Minibinder substitutions against a pyridoxamine 5'-phosphate oxidase domain protein

The binder covers a surface built from strands, neighboring loops and a helical flank, where aromatic and aliphatic side chains lie among lysines and aspartates. This surface belongs to a pyridoxamine 5'-phosphate oxidase N-terminal domain-containing protein from Actinomycetes. Every structure here, and every rise, fall or lack of change in affinity, is computed rather than measured.

Target sequence: MALSTSEREAFLAQPHIAALSVEAAPDRAPLVVPIWYQYAAGGRPWLLTGTSSRKLELIRAAGRFTLMVQTVEPSIRYVAVSGTVEGYEDGTREQLTEMAARYLPADKVAGYVDFAWDDHGPQTKVVMQPGQWVSSDLGSV

Starting minibinder, 78 residues: GEVDYLDLSEEEKEKVKQAGEAYFNQASDDPSQVVSPRMLDFAGDLLESRLKENPEELTFDQQARRMAEVIALLFAAQ

Predicted starting complex, target first:
């Protein structure tokens, strides 16, 4: 069954690991890789990625991308949101901290940010204007 | 056999980190995904934190694979 608007937004707001999908060349399958993202219900999803990354190169070329999140427990459920890029910003340490706090235990966030800020090079924040949603709940396992 | 990761010596934990890095490197064909010493140390700290919260007894190979999964999680951040 498809999720309601409030259900799909609440699910996406949870810190699942997303599959990022972005089109590549016309004769190649899309790039699909795991990615961290931030989302609050009613808002716009965003992600951070290396300014020189292949991910960002493809996102810039396509001007759009998809994020899909899923669970297999306690129920088999997925939500995918697709949309155009609303904007690009230089990534900040504060944005990196916010992102890390979604996925890491609180006492590991500061150490992660110190390491990642020093080692990963310049980051770009990419903001999606959400357009299409696909969702399903296939029941409890 | 299966042992609690938290009972390992620091030398044994270092071996788990090295084996996990090797598993990750075997699985990855992306040359931009280079495991730095700092990332590996953080991955070790993160695995230890997870196993303190949810203890499991694991073989060495299982621990190395869990370490590789933590490394992969960290690359999802970038």
């Amino acid at each position: 069954m498809a999720l309601s608007t409030s259900e799909r937004e609440a699910f996406l707001a949870q810190p699942h690991i997303a599959a990022l999908s972005v089109e590549a060349a016309p004769d190649r399958a899309p790039l699909v890789v795991p990615i961290w993202y931030q989302y609050a219900a009613g808002g716009r999803p965003w992600l951070l990625t290396g300014t020189s990354s292949r991910k960002l190169e493809l996102i810039r070329a396509a001007g759009r991308f998809t994020l899909m999140v899923q669970t297999v427990e306690p129920s088999i459920r997925y939500v995918a949101v697709s949309g155009t890029v609303e904007g690009y910003e230089d990534g900040t340490r504060e944005q990196l901290t916010e992102m890390a706090a979604r996925y890491l235990p609180a006492d590991k966030v500061a150490g992660y940010v110190d390491f990642a800020w020093d080692d990963h090079g310049p980051q770009t924040k990419v903001v999606m204007q959400p357009g299409q949603w696909v969702s399903s709940d296939l029941g409890s396992v | 056999g299966e042992v609690d990761y938290l009972d390992l010596s620091e030398e044994e934990k270092e071996k788990v980190k090295q084996a996990g890095e090797a598993y990750f490197n075997q699985a990855s064909d992306d040359p931009s995904q280079v495991v730095s010493p700092r990332m590996l140390d953080f991955a070790g700290d993160l695995l230890e934190s997870r196993l303190k919260e949810n203890p499991e007894e694991l073989t060495f190979d299982q621990q190395a694979r869990r370490m590789a999964e933590v490394i992969a999680l960290l690359f999802a951040a970038q």

In the starting design, binder helix 2 lays R38, M39, F42 and L46 along the target stretch from L104 to D119. Binder helix 3 brings L73, A76 and A77 against target W36, and the binder's terminal Q78 reaches target T49, G50, K55 and H120. Each mutant is made from the running best and compared with it, beginning with this design.

Q78V, at the binder's C terminus, leaves predicted affinity about the same. Valine keeps the backbone hydrogen bonds to target T49, G50 and K55 and still rests against H120, but it cannot form glutamine's side-chain hydrogen bond to that histidine. That bond appears dispensable here, and the starting design remains the running best.

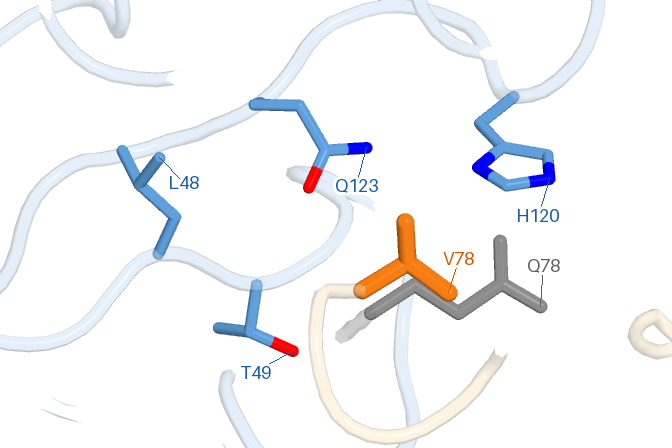
Binder Q78V, with the old side chain in gray, the new one in orange, and target L48, T49, H120 and Q123 in blue. Each close-up shows one of several predicted models, with close polar atoms joined by dashes; a bond that most other predictions lack is treated as absent in the text.

With Q78D, predicted affinity is lower. Aspartate preserves the same backbone bonds and trades the hydrogen bond to target H120 for one to Q123. The contacts alone do not explain the decline, though a negative side chain may be costly to shield from water at this site.

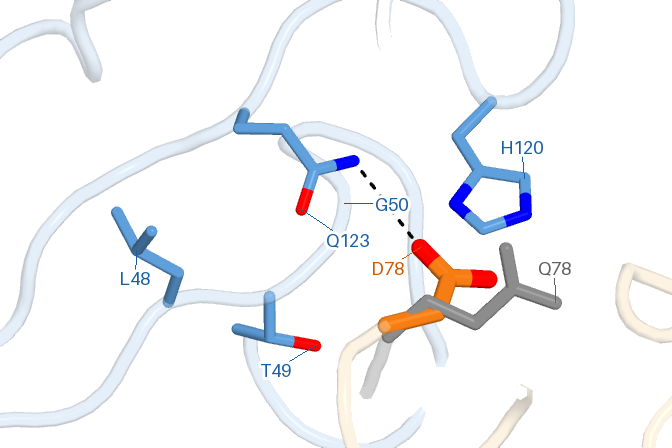
Binder Q78D with target L48, T49, G50, H120 and Q123.

L73D, in binder helix 3, lowers predicted affinity. Leucine lies against target I17 and W36 and makes a backbone hydrogen bond to W36, whereas aspartate retains only the I17 contact. A short, charged side chain is probably a poor partner for this nonpolar patch.

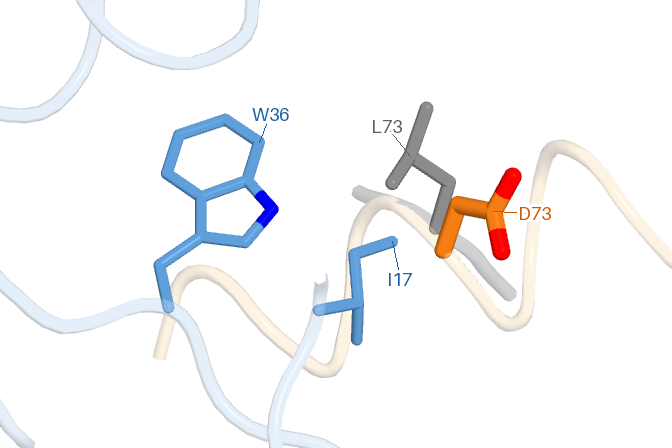
Binder L73D beside target I17 and W36.

The Q78S mutant shows essentially no change in predicted affinity. Serine keeps the backbone bonds to target T49 and K55 and stays against H120, while the hydrogen bonds to G50 and H120 disappear. Neither seems essential in this design, and glutamine stays in place.

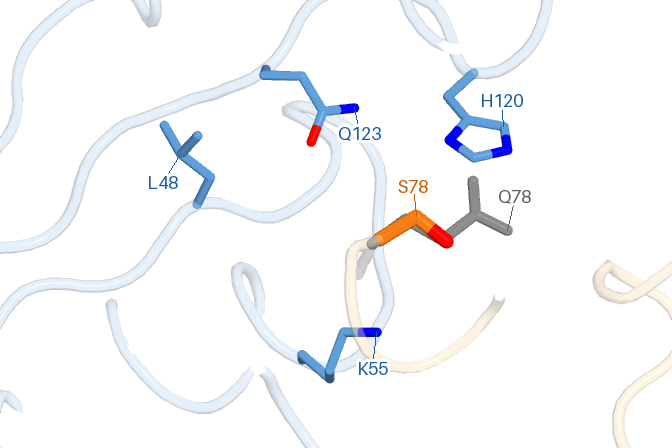
Binder Q78S among target L48, K55, H120 and Q123.

Predicted affinity is higher with A77G, at the end of binder helix 3. Alanine's methyl group sits against target W36, while glycine only grazes W36 and Y112. No added contact accounts for the gain, so glycine may instead relieve crowding or give the terminus more backbone freedom. This mutant becomes the running best.

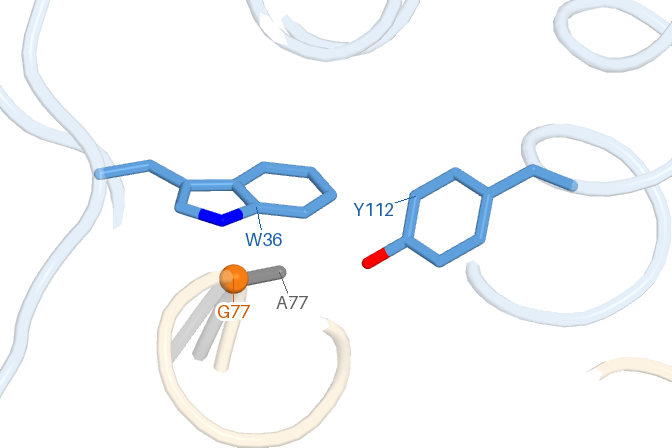
Binder A77G next to target W36 and Y112.

L73F raises predicted affinity. Phenylalanine keeps leucine's contacts with target I17 and W36, including the backbone bond, and extends to Y103 and L104. In helix 2, binder F42 also picks up target F115. The larger ring plausibly fills a hydrophobic space that leucine only partly occupies, and it is carried forward with A77G.

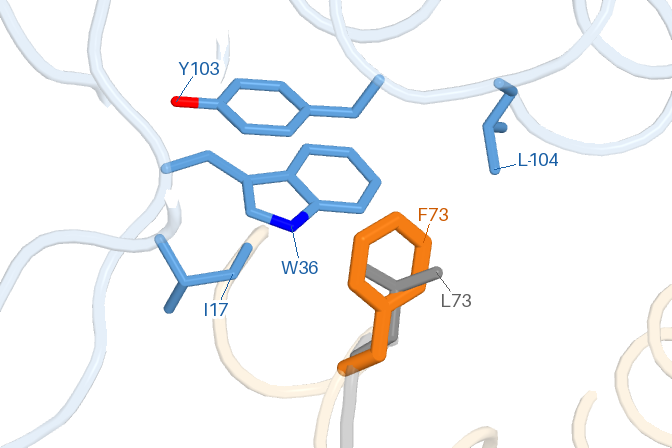
Binder L73F with target I17, W36, Y103 and L104.

At the same position, F73S gives much lower predicted affinity. Serine hardly reaches target I17 and W36, and it loses Y103, L104 and the backbone bond to W36. Taken with aspartate, leucine and phenylalanine, this suggests that the site rewards nonpolar bulk.

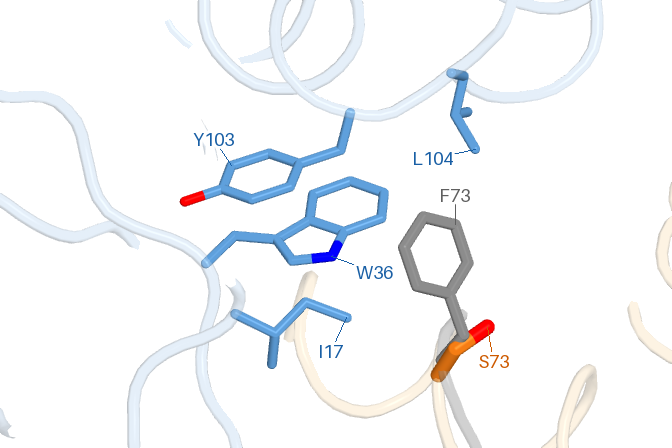
Binder F73S with target I17, W36, Y103 and L104.

For L46I, in binder helix 2, predicted affinity is lower. Leucine touches target P105 in the running best, but isoleucine meets K108 instead, and binder F42 loses target F115. Because the two side chains are isomers, shape is the likely cause: branching next to the backbone may change how the helix sits.

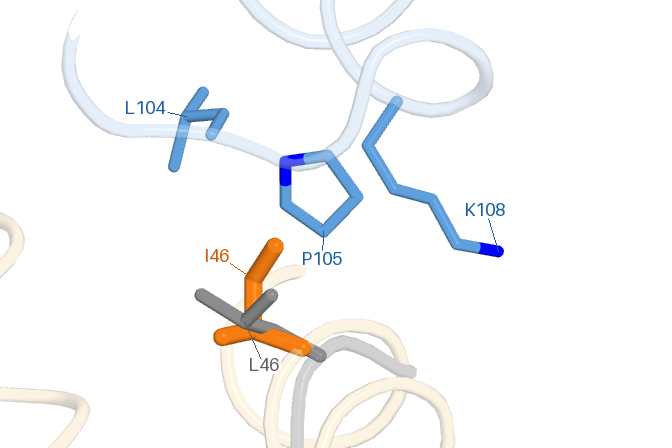
Binder L46I near target L104, P105 and K108.

One helical turn away, F42M lowers predicted affinity. Phenylalanine spans target L104, K108, Y112 and F115, while methionine holds only Y112 and F115. The salt bridge from binder R38 to target D118 also goes. A slender, flexible chain seems unable to cover the surface as the broad ring does.

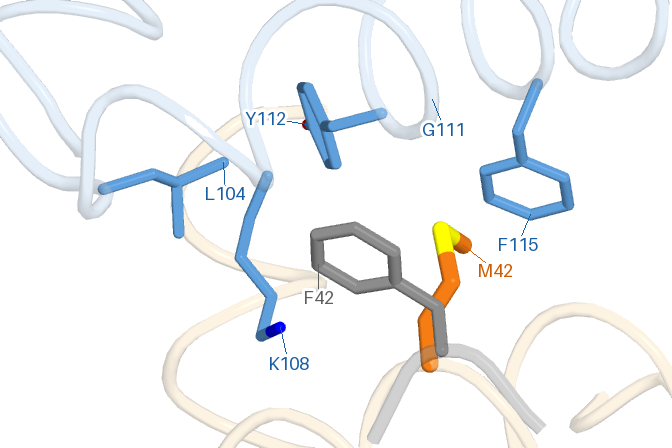
Binder F42M against target L104, K108, G111, Y112 and F115.

Q78R makes no appreciable difference to predicted affinity. Arginine keeps the backbone bond to target T49 and the packing against H120, but gives up glutamine's hydrogen bonds to G50, Y112 and H120. Target D119 gains a hydrogen bond from binder S36 and loses its salt bridge with binder R38. These changes may offset each other, and the substitution is not kept.

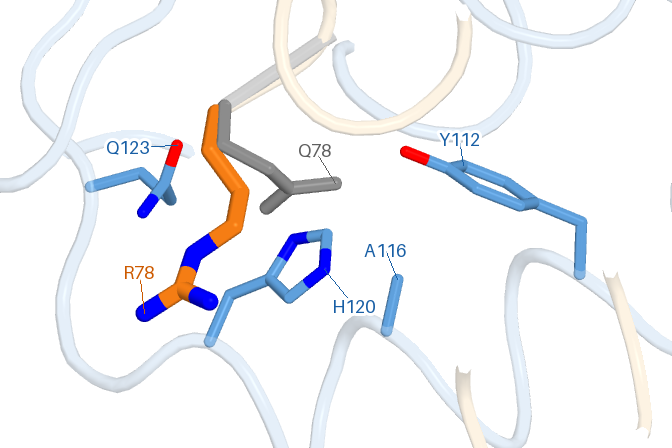
Binder Q78R with target Y112, A116, H120 and Q123.

Q78V, now made on the design carrying G77 and F73, gives higher predicted affinity. Valine leaves glutamine's partners, target Y112 and H120, and settles against A116 and Q123. Its backbone keeps the bonds to target T49 and G50 and adds one to K55. Elsewhere, binder D29 forms a salt bridge with target R28, and binder S36 meets target H120.

This substitution is neutral in the starting design, so its value evidently depends on the surrounding residues. The neighboring glycine may let valine seat differently, although no mutant separates that effect from the influence of F73. V78 joins the running best.

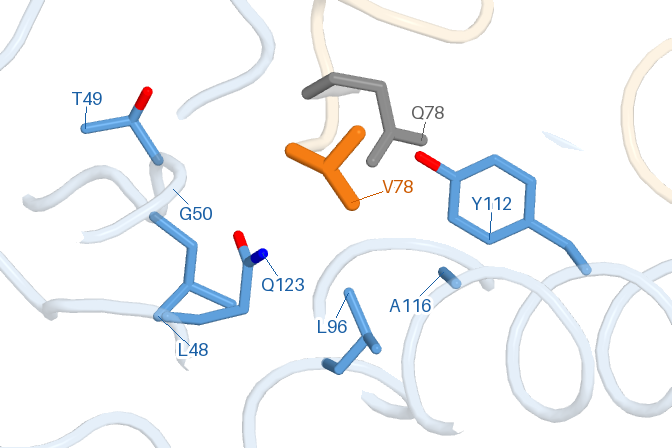
Binder Q78V among target L48, T49, G50, L96, Y112, A116 and Q123.

Predicted affinity is lower with F75L, in binder helix 3. Phenylalanine leans on target H120 and bonds to K55 through its backbone, whereas leucine only brushes both. Contacts also rearrange elsewhere, with binder M39 leaving target H120 for Y112 and A116, and binder D30 losing its packing against target S53. The ring may help organize the interface around the histidine.

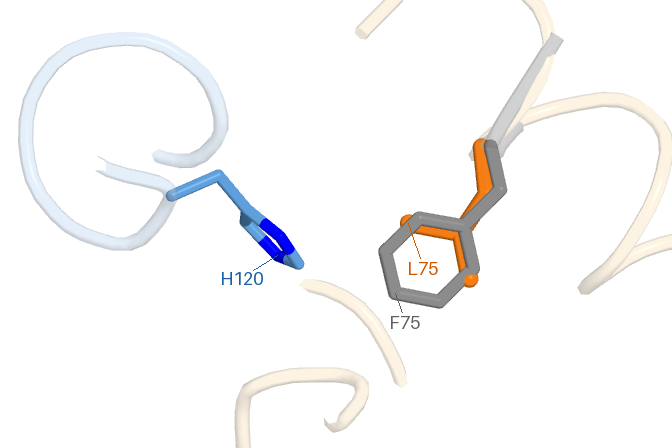
Binder F75L beside target H120.

The L46E mutant has lower predicted affinity. In the running best, leucine lies along target K108. Glutamate turns that contact into a salt bridge, and binder F73 loses its backbone bond to target W36. Lysine offers a long hydrocarbon stem as well as a charge, and packing against it may be worth more here than pairing with its tip.

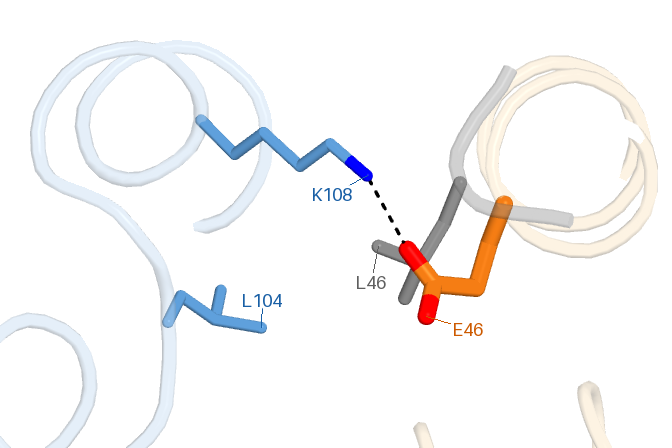
Binder L46E near target L104 and K108.

Shortening the terminal side chain with V78A makes predicted affinity much lower. Alanine touches target H120 in place of A116 and Q123, and of the backbone bonds only that to T49 survives. Binder D29 and D30 also lose interactions with target R28, S53 and R54. Valine's bulk appears to hold the terminus in a position that supports these other contacts.

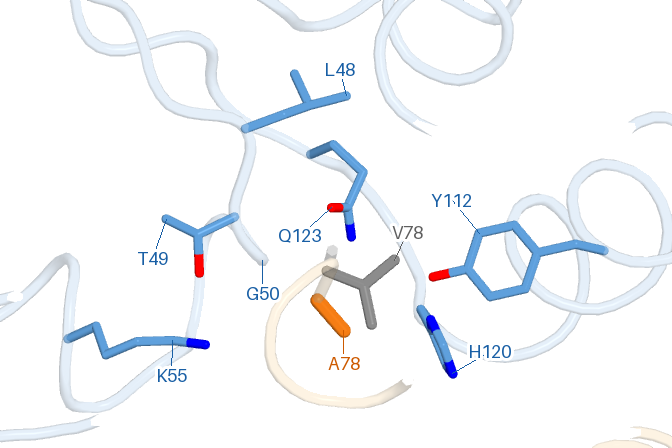
Binder V78A with target L48, T49, G50, K55, Y112, H120 and Q123.

A76P, in binder helix 3, sharply lowers predicted affinity. Local contacts do not explain it, since proline, like alanine, sits against target P34, I35 and W36 and shares a backbone hydrogen bond with W36. Farther off, binder D29 loses target R28, and binder D30 loses its S53 contact and its bond to the R54 backbone. Proline's rigid ring may distort the helix end enough to disturb that loop's fit.

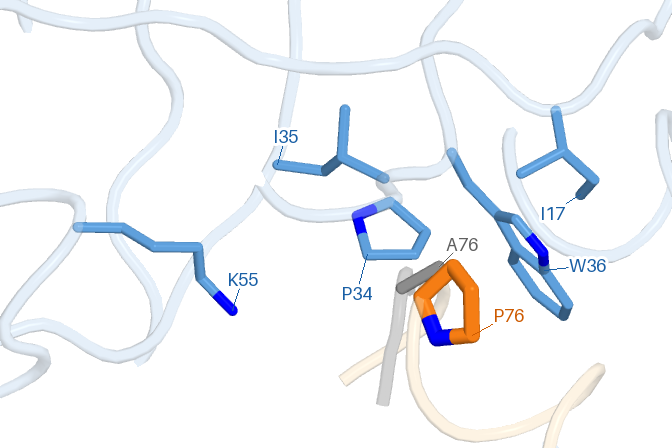
Binder A76P among target I17, P34, I35, W36 and K55.

With A76F, predicted affinity is far lower. The mutant cannot be placed reliably on the target, so its contacts are unknown. Alanine lies close enough to target P34, I35 and W36 for the backbones to bond, which probably leaves no room for a phenyl ring.

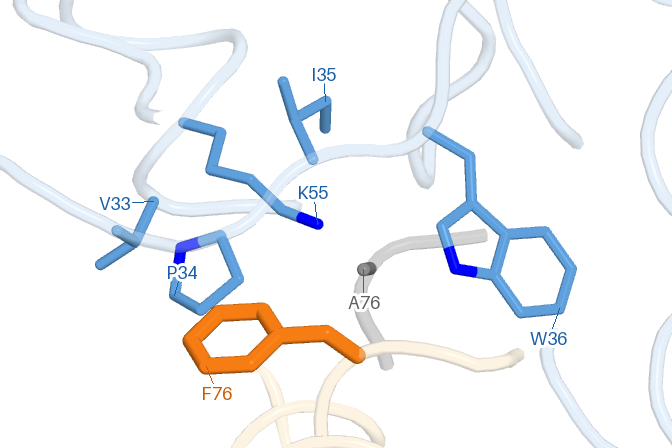
Binder A76F laid onto the earlier design's pose, with target V33, P34, I35, W36 and K55.

S36L, in the loop before binder helix 2, gives much lower predicted affinity. Serine nestles against target D119 and H120 and hydrogen bonds to the histidine, while the leucine mutant yields no dependable model of the complex. Leucine is larger and lacks a hydroxyl group, and either difference could matter in this polar spot.

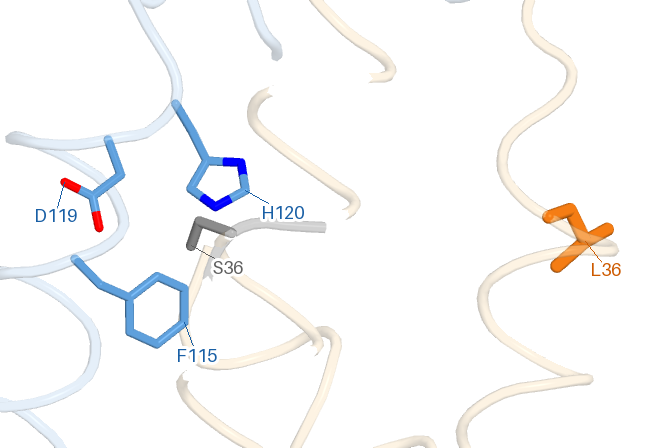
Binder S36L overlaid on the earlier design's pose, with target F115, D119 and H120.

F75M lowers predicted affinity. Methionine still reaches target H120 but loses the backbone bond to K55, which now bonds to binder Q33. Among other shifts, binder R38 parts from target D118 and binder S49 from target K108. With leucine also falling short, position 75 seems to need the ring's size or flat shape as well as its hydrophobicity.

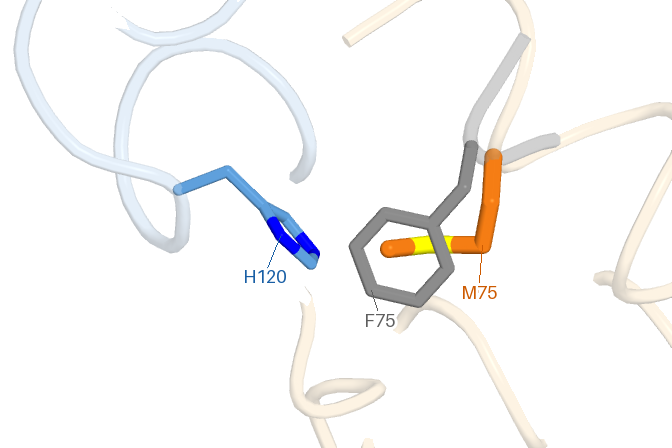
Binder F75M beside target H120.

Predicted affinity is much lower for D30N, in a binder loop. Aspartate rests against target S53 and R54 and hydrogen bonds to the R54 backbone, whereas asparagine finds no lasting contact. The binder shifts, and its S36 comes away from target D119 and H120. The two side chains are nearly the same size, which points to the charged carboxylate as the feature that tethers this loop.

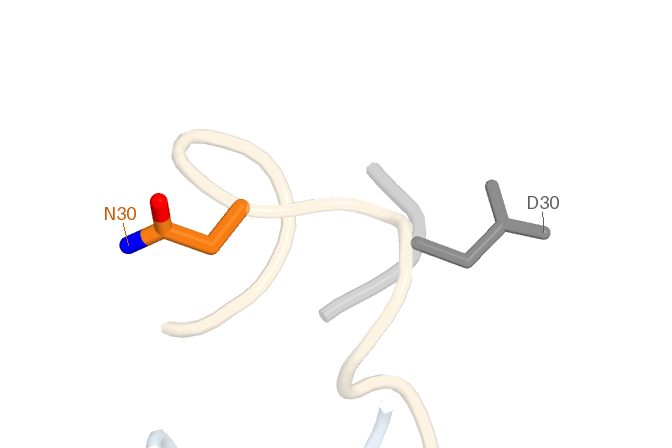
Binder D30N, with the old binder laid onto the new pose and no target residue near enough to draw.

The best design overall carries L73F, A77G and Q78V. Its predicted affinity is much higher than that of the starting design, and its interface is modelled with confidence.

Final sequence: GEVDYLDLSEEEKEKVKQAGEAYFNQASDDPSQVVSPRMLDFAGDLLESRLKENPEELTFDQQARRMAEVIAFLFAGV

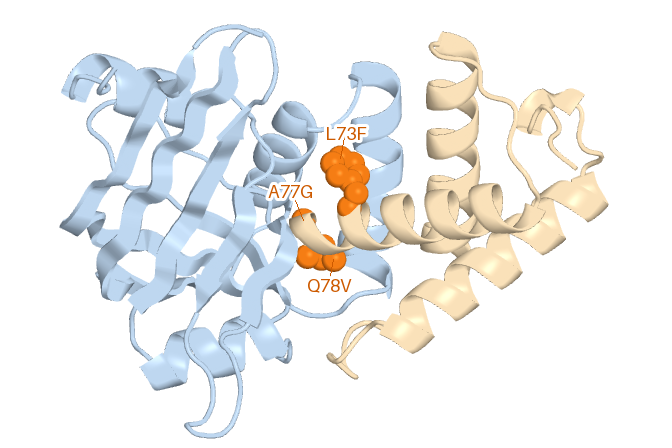
The whole final complex, with the target in pale blue, the binder in pale orange and the side chains that differ from the start as orange spheres.

Against this target, the predictions favor a binder with aromatic side chains on the broad patches. Binder F73 covers target I17, W36, Y103 and L104, binder F42 spans the flank from target L104 to F115, and binder F75 meets target H120. Leucine is preferred at binder position 46, beside target K108. Binder R38 pairs with target D118 and D119, though no substitution tests its contribution.

Close to the target's strands, the favored residues are compact: alanine at binder position 76, glycine at 77 and, once F73 and G77 are present, valine at 78, with its backbone bonded to target T49, G50 and K55. In the binder's loop, the predictions favor aspartate at 30, for the backbone of target R54, and a small, polar serine at 36, for target H120.

The substitutions to avoid, by predicted affinity, are small polar or acidic residues at binder position 73, the tested nonaromatic replacements at 42 and 75, isoleucine or glutamate at 46, proline or a large ring at 76, and aspartate or alanine at 78. Removing the charge at 30 or placing leucine at 36 is also predicted to be very costly.